Designing a nanobody against a DUF2093 protein

The target was a DUF2093 domain-containing protein from Pseudomonadota.

Target sequence: MLNKLGLSGHGEAKVEYLDGDFRIISPGAYVLCAVTGERIPLEQLSLWSVDRQEAYATPQIALERTFPNAAKKKA

Starting nanobody, numbered sequentially along the chain: EVQLVESGGGLVQPGRSLTLSCAASGSISSNNIMGWYRQAPGKQRELVAAILASSTLYADSVKGRFTISRDNAKNSIYLQMNSLRPEDTALYYCARESLIGSSGQYWGQGTQVTVSS

The two are predicted to dock like this:
Amino acid sequence: MLNKLGLSGHGEAKVEYLDGDFRIISPGAYVLCAVTGERIPLEQLSLWSVDRQEAYATPQIALERTFPNAAKKKA
Amino acid sequence: EVQLVESGGGLVQPGRSLTLSCAASGSISSNNIMGWYRQAPGKQRELVAAILASSTLYADSVKGRFTISRDNAKNSIYLQMNSLRPEDTALYYCARESLIGSSGQYWGQGTQVTVSS
């Protein structure tokens, strides 16, 4: 609530993922993609799993994480 | 809150094509995974195809033959099925995954596809 204004961090945020929203647990500028480790700026964060509490960098990554058997694979 | 109605099923000969439609009565968004599943008698329900935004993913058994698509203006999802085989015979369901699998899924009643000579 009040922890975001004027107190934004620069490192990795800790986030709770909810249906349709997320809540900042610990201030920061980004979260990490659970699959690739890529930094996802909080203002660009739009793809996550509530069940896994994971964020994803791209729609393709999210699909392959959700359906890993169908996503097998290439070289 | 979200109701899904499948249509387009029927009896077709092997090698023919069929297009399934799924109309949603509630809001679907490009950030929801939409999918087509199927269940043949005595078998488990299996994923056929999924779409999230413009990215797609297919079961190996249907790659190259089936195409999932989304029409946001019509709040609808489609499955184009080409080169149908008898083993594609199943009850086909449209589903919406809420926020990548966390809440309950929403399912339609299914539409029967029968591929037989």

All structures and changes in binding described here were predicted by computation, and none was checked by measurement.

The first variant combined L57→Y in CDR2 with G101→R in CDR3, and it ranked worse than the starting nanobody, which remained the template (the best design so far). L57 had rested against target L63, F67, A70 and A71, whereas tyrosine kept only F67 and A70. R101 formed a salt bridge with target D19. The lost hydrophobic packing may have outweighed that bridge, although the substitutions were not separated.

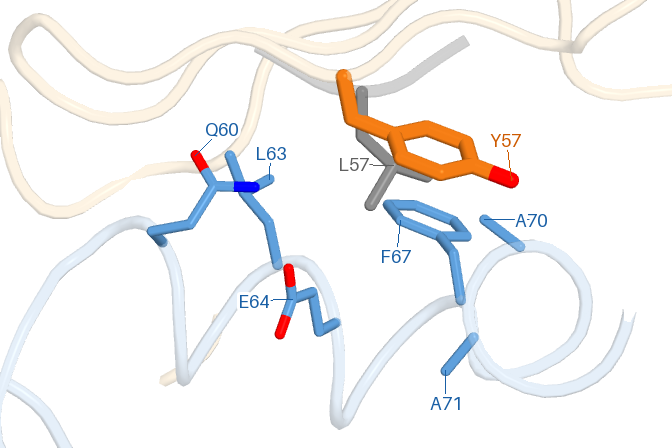
L57→Y near target L63, F67, A70 and A71, with the old side chain in gray, the new one in orange and target residues in blue. Only one of the repeated predictions is pictured each time, with dashes for its possible hydrogen bonds; the discussion ignores those that don't recur across predictions.

E97→K in CDR3 ranked about level with the template and was not kept. The glutamate had only grazed target F67, and the lysine lay against target T66. Since reversing the charge mattered so little, this position probably made no important electrostatic contribution.

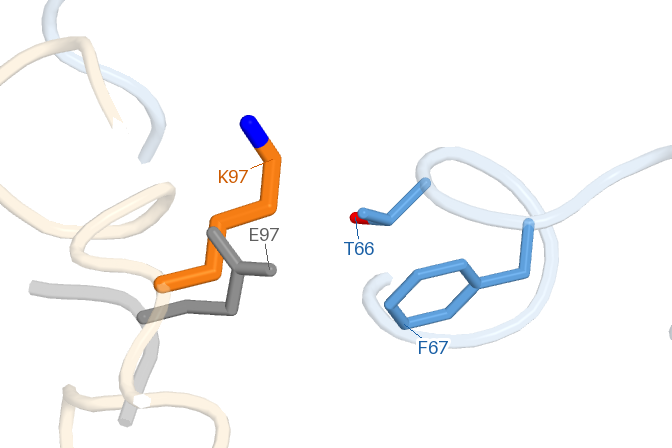
E97→K beside target T66 and F67.

With I100→L in CDR3, predicted binding was essentially unchanged. Isoleucine had made marginal contact with target S49, while leucine leaned on target L47 and formed a main-chain hydrogen bond with the backbone of target W48. These new contacts brought no evident benefit, so I100 stayed.

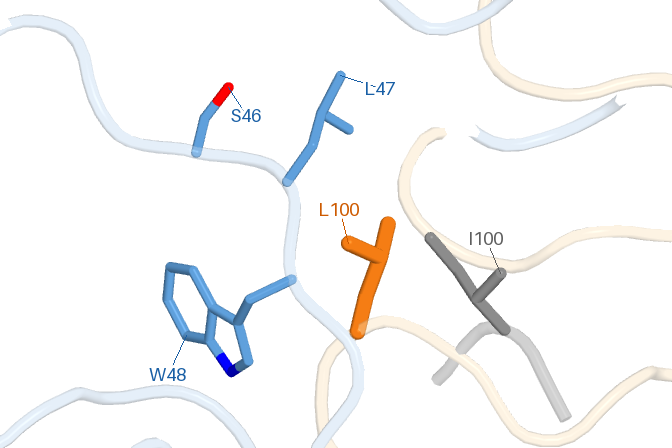
I100→L near target S46, L47 and W48, with the old binder superimposed on the new pose.

Pairing I51→Y in CDR2 with G101→R gave a variant that ranked about the same as the template. Either side chain at position 51 merely brushed target L63. Where glycine had lacked a stable partner, arginine again bridged to target D19, and binder N31 gained a hydrogen bond to the backbone of target S46. The added polar contacts did not lift this combination, and neither substitution was retained.

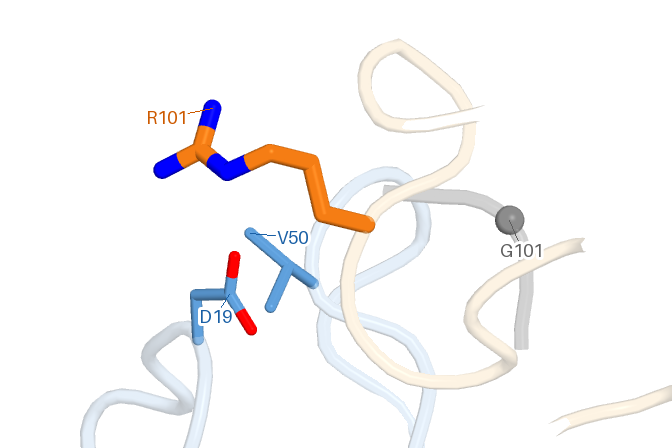
G101→R near target D19 and V50, with the old binder superimposed on the new pose.

N31→P in CDR1 ranked better and became the template. Proline, like asparagine, only skimmed target S46 and L47, so its own contacts did not explain the gain. Elsewhere, binder L99 now met target A62 and binder I100 met target D19, while binder L52 left target L47. Proline restricts the backbone, and it may have helped the neighboring loops settle against the target.

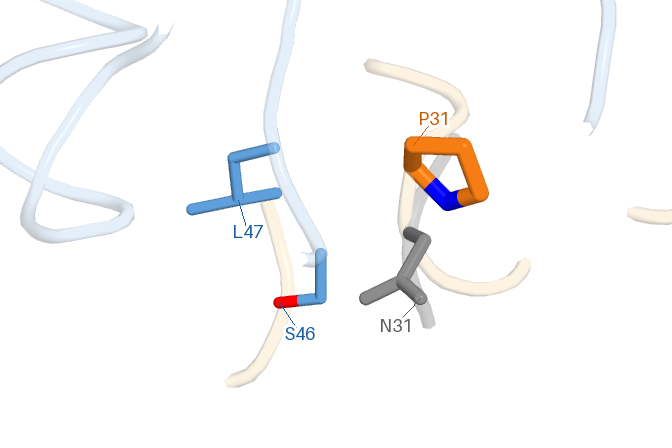
N31→P beside target S46 and L47.

S55→A in CDR2 made no appreciable difference to the ranking, and serine was kept. Both residues sat against target P59 and Q60. The hydroxyl therefore seemed dispensable in this template, with another small side chain serving equally well.

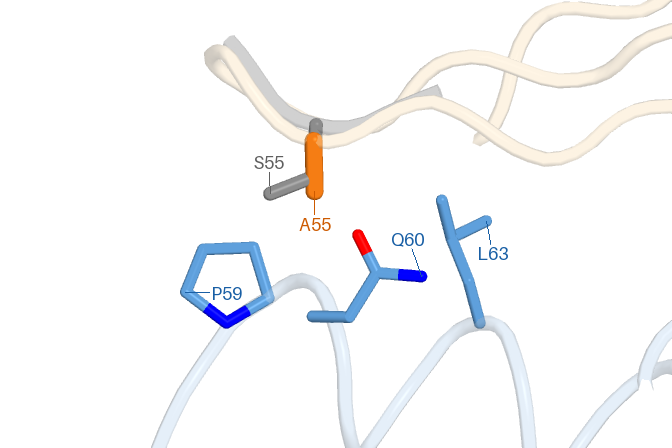
S55→A near target P59, Q60 and L63.

The variant carrying I100→W was predicted to bind better and replaced the template. Isoleucine had been touching target D19 and V50. Tryptophan instead lay against target G20 and W48, and its backbone hydrogen-bonded to that of target V50. A broad aromatic ring can cover both another aromatic residue and the exposed backbone at a glycine, which plausibly suited this patch and helped align the two main chains.

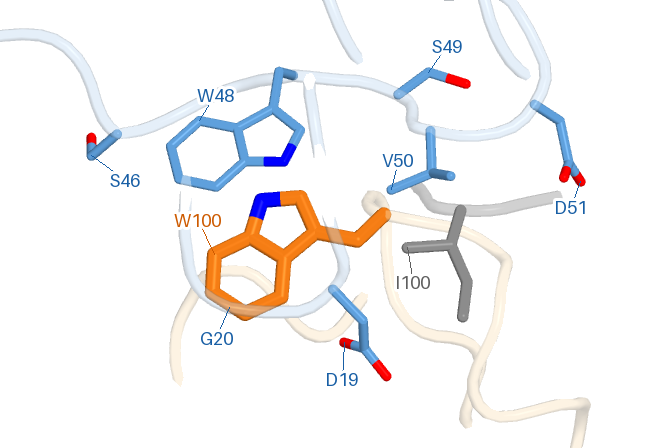
I100→W among target D19, G20, W48 and V50.

L52→D in CDR2 ranked far worse and was discarded. Leucine had covered target P59 and L63, but with aspartate the complex could not be modelled reliably. The likely cause was the placement of a short, charged group against a nonpolar helix surface, where it would shed water without gaining a partner.

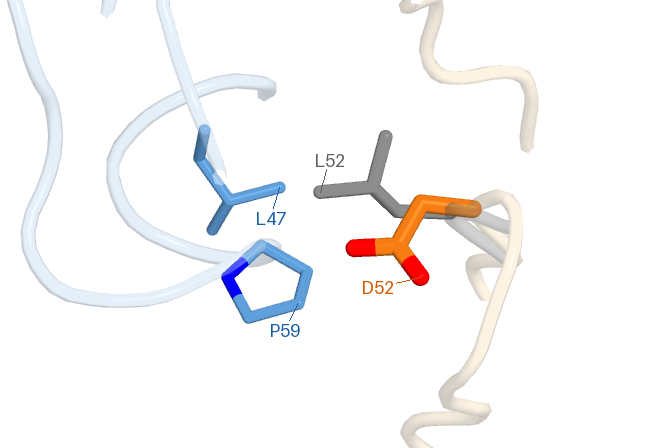
L52→D near target L47 and P59, with the old binder superimposed on the new pose.

W100→V was predicted to bind worse, so tryptophan stayed. Valine still reached target W48 but lost the contact with target G20 and the backbone hydrogen bond to target V50. Binder L99 also came away from target W48, Y56 and A62. This suggested that the large ring supported the placement of its neighbor as well as making contacts of its own.

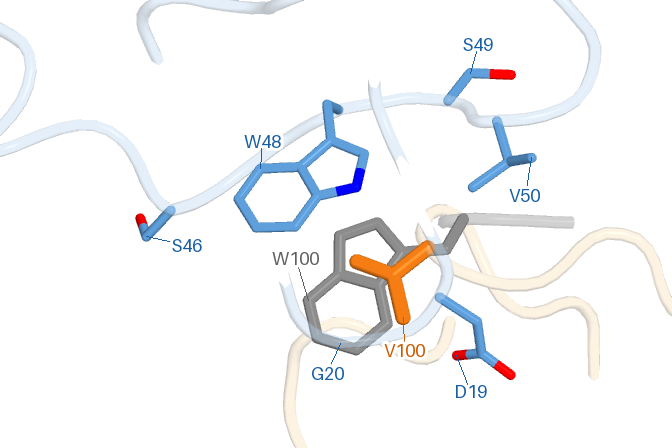
W100→V among target G20, W48 and V50.

Introducing L57→R gave a worse ranking, and the template was unchanged. Arginine kept target L63, reached E64 and hydrogen-bonded to N69 and the F67 backbone, but gave up leucine's packing on F67, A70 and A71. The nanobody shifted as well: its Y37 engaged target F67, P68 and A71, while its A53 and S55 lost their contacts with target P59 and Q60, respectively. As with tyrosine, the replacement apparently fitted this largely nonpolar surface less well than leucine.

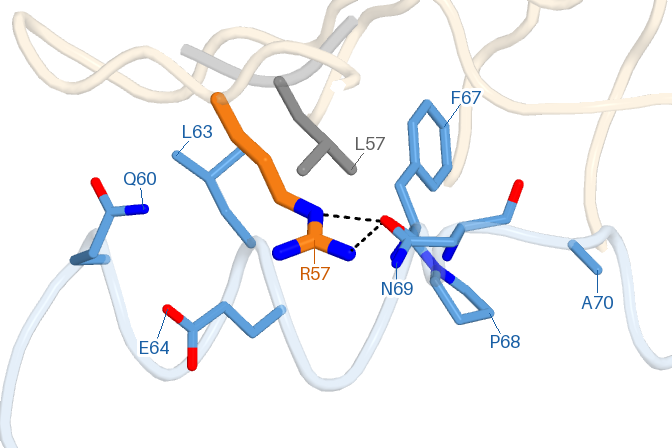
L57→R near target L63, E64, F67, N69 and A70.

I33→L in CDR1 ranked far worse and was dropped. Isoleucine had spanned target L63, T66 and F67, whereas leucine touched only F67. Binder T56 lost its backbone hydrogen bond to target Q60, and binder L99 lost target Y56 and A62. The two side chains are isomers of similar hydrophobicity, so the result pointed to shape, with isoleucine's branch near the backbone probably fitting the helix more closely.

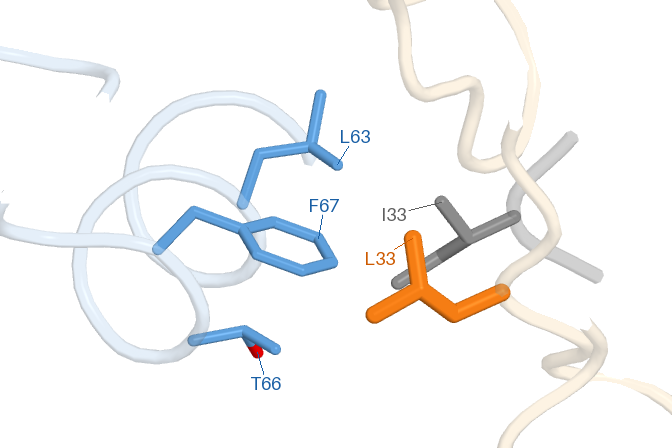
I33→L facing target L63, T66 and F67.

Together, A50→M and S55→M in CDR2 gave a variant predicted to bind far worse, and neither was adopted. In the template, A50 met target F67, while S55 lay on target P59 and Q60 and by now also hydrogen-bonded to the Q60 backbone. The variant yielded no trustworthy binding arrangement. Long methionines may have crowded these close approaches, but the effect could not be assigned to either one.

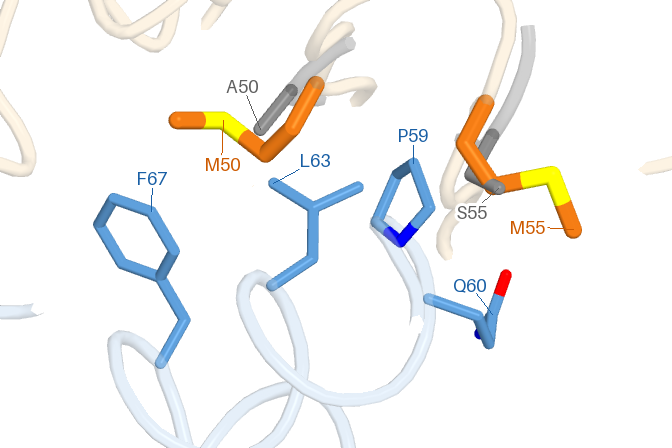
A50→M and S55→M near target P59, Q60, L63 and F67.

For L99→F in CDR3 the ranking was far worse, and leucine remained. Both side chains contacted target L47, W48, Y56 and A62, so the contacts did not account for the drop. A larger, rigid ring might have fitted the same hydrophobic site with more strain.

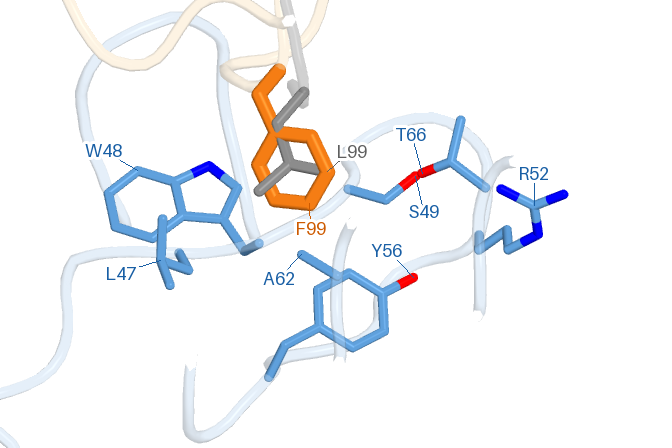
L99→F among target L47, W48, Y56 and A62.

S55→L ranked far worse and was set aside. Serine had nestled against target P59 and Q60 and bonded to the Q60 backbone, whereas the leucine variant could not be placed on the target with confidence. Given that alanine had been tolerated, size was the likely problem, a reading also consistent with the variant containing M55.

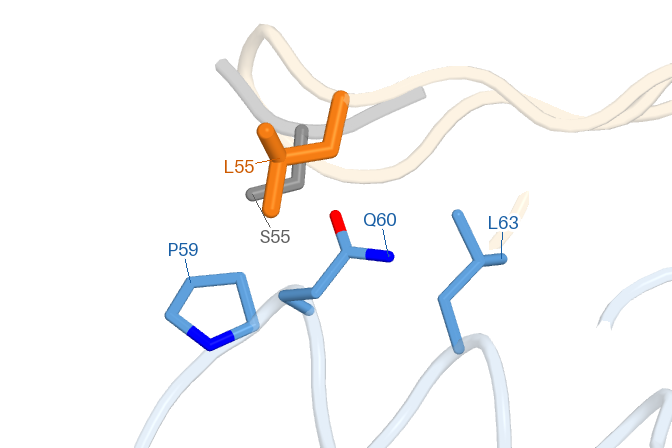
S55→L near target P59, Q60 and L63.

A variant with G101→R and Q105→K, both in CDR3, ranked better and became the template. Glycine had scarcely reached target D51. Arginine lay against target D19, V50 and D51 and formed salt bridges with the aspartates. Binder W100 added packing on target V50 and a backbone hydrogen bond with D51, and the backbone of binder S102 also bonded to D51. Position 105 had no persistent target contact before or after. The contacts thus pointed to arginine, although a contribution from lysine could not be excluded. Since earlier variants with R101 had not improved, its benefit may have depended on the loop arrangement with P31 and W100, or on the accompanying substitution.

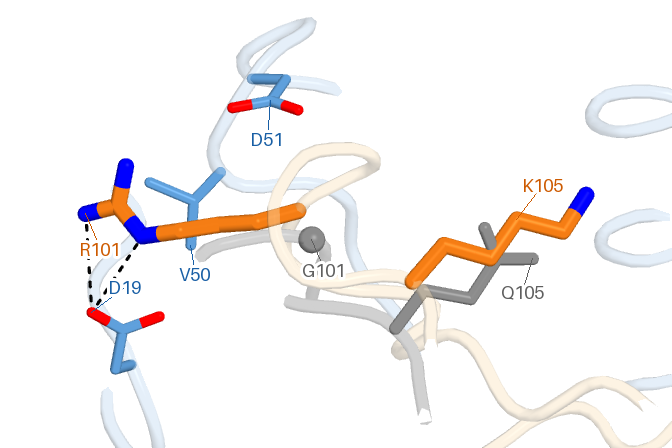
G101→R and Q105→K, shown with target D19, V50 and D51.

W100→T was predicted to bind worse and was not carried forward. Threonine kept target W48 and made a backbone hydrogen bond with target G20, but lost tryptophan's wider packing and its backbone bonds with target V50 and D51. Binder S102 gained hydrogen bonds to target D19, while binder R101 lost its salt bridge there and binder L99 left target W48 and A62. Like valine, this small residue seemed unable to hold the surrounding loop as tryptophan did.

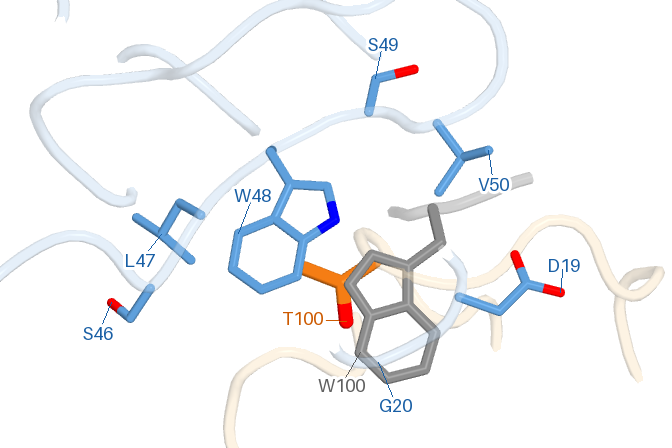
W100→T among target D19, G20, W48 and V50.

Combining I33→V with R101→G produced a variant that ranked worse, leaving the template as it was. The shorter valine retained target L63 and F67 but no longer reached T66. Glycine gave up the salt bridges to target D19 and D51, keeping only a faint contact with D51, and binder S102 lost its hydrogen bonds to that residue. Either substitution, or both, could have caused the decline.

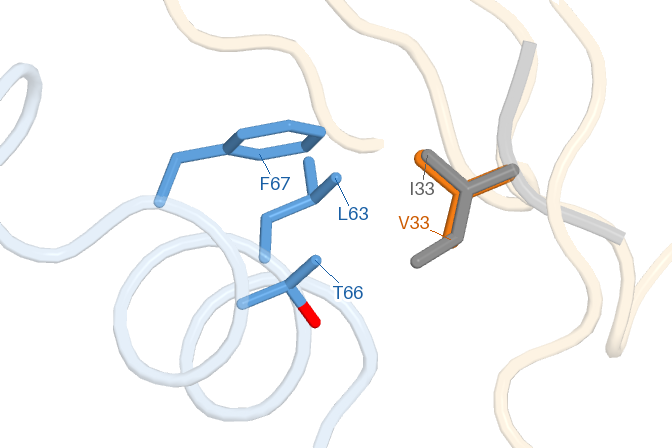
I33→V facing target L63, T66 and F67.

The best design overall carried N31→P, I100→W, G101→R and Q105→K. It ranked far better than the starting nanobody, and its interface was predicted with moderate confidence.

Final sequence: EVQLVESGGGLVQPGRSLTLSCAASGSISSPNIMGWYRQAPGKQRELVAAILASSTLYADSVKGRFTISRDNAKNSIYLQMNSLRPEDTALYYCARESLWRSSGKYWGQGTQVTVSS

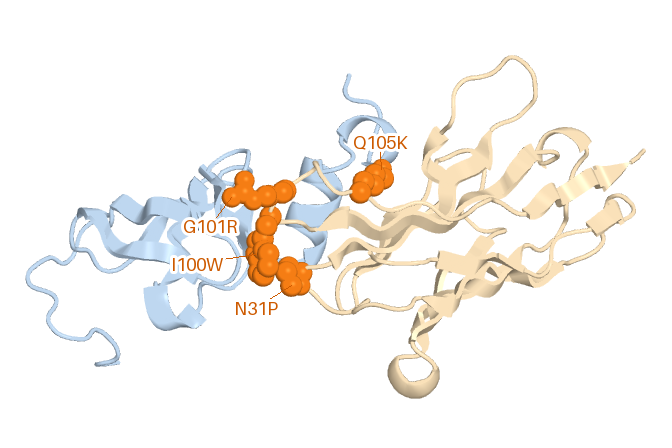
The whole final complex, with the target in pale blue, the binder in pale orange and the side chains that differ from the start as orange spheres.

On the target's helical surface from P59 to A71, the predictions favored closely fitted, mostly nonpolar side chains. These were isoleucine at binder position 33 against target L63, T66 and F67, leucine at 52 against P59 and L63, and leucine at 57 against L63, E64, A70 and A71. Binder A50 and the binder's framework L47 also met target F67. Position 55 called for a small residue, serine or alanine, beside target P59 and Q60. Changes to avoid here were charge at 52 or 57, bulk at 55 and possibly at 50, and even the modest change in branching from isoleucine to leucine at 33.

In CDR3, the predictions favored leucine over phenylalanine at 99, against target L47, W48, Y56 and A62. At 100 they favored tryptophan, covering target G20 and W48 and pairing its backbone with V50 and D51, over the smaller isoleucine, valine and threonine. Arginine at 101, in the company of K105, complemented the acidic target residues D19 and D51, and proline at 31 in CDR1 appeared to help indirectly. Overall, the best-ranked designs preserved the hydrophobic fit along the helix while extending the reach of CDR3, and new polar contacts did not compensate when that fit was lost.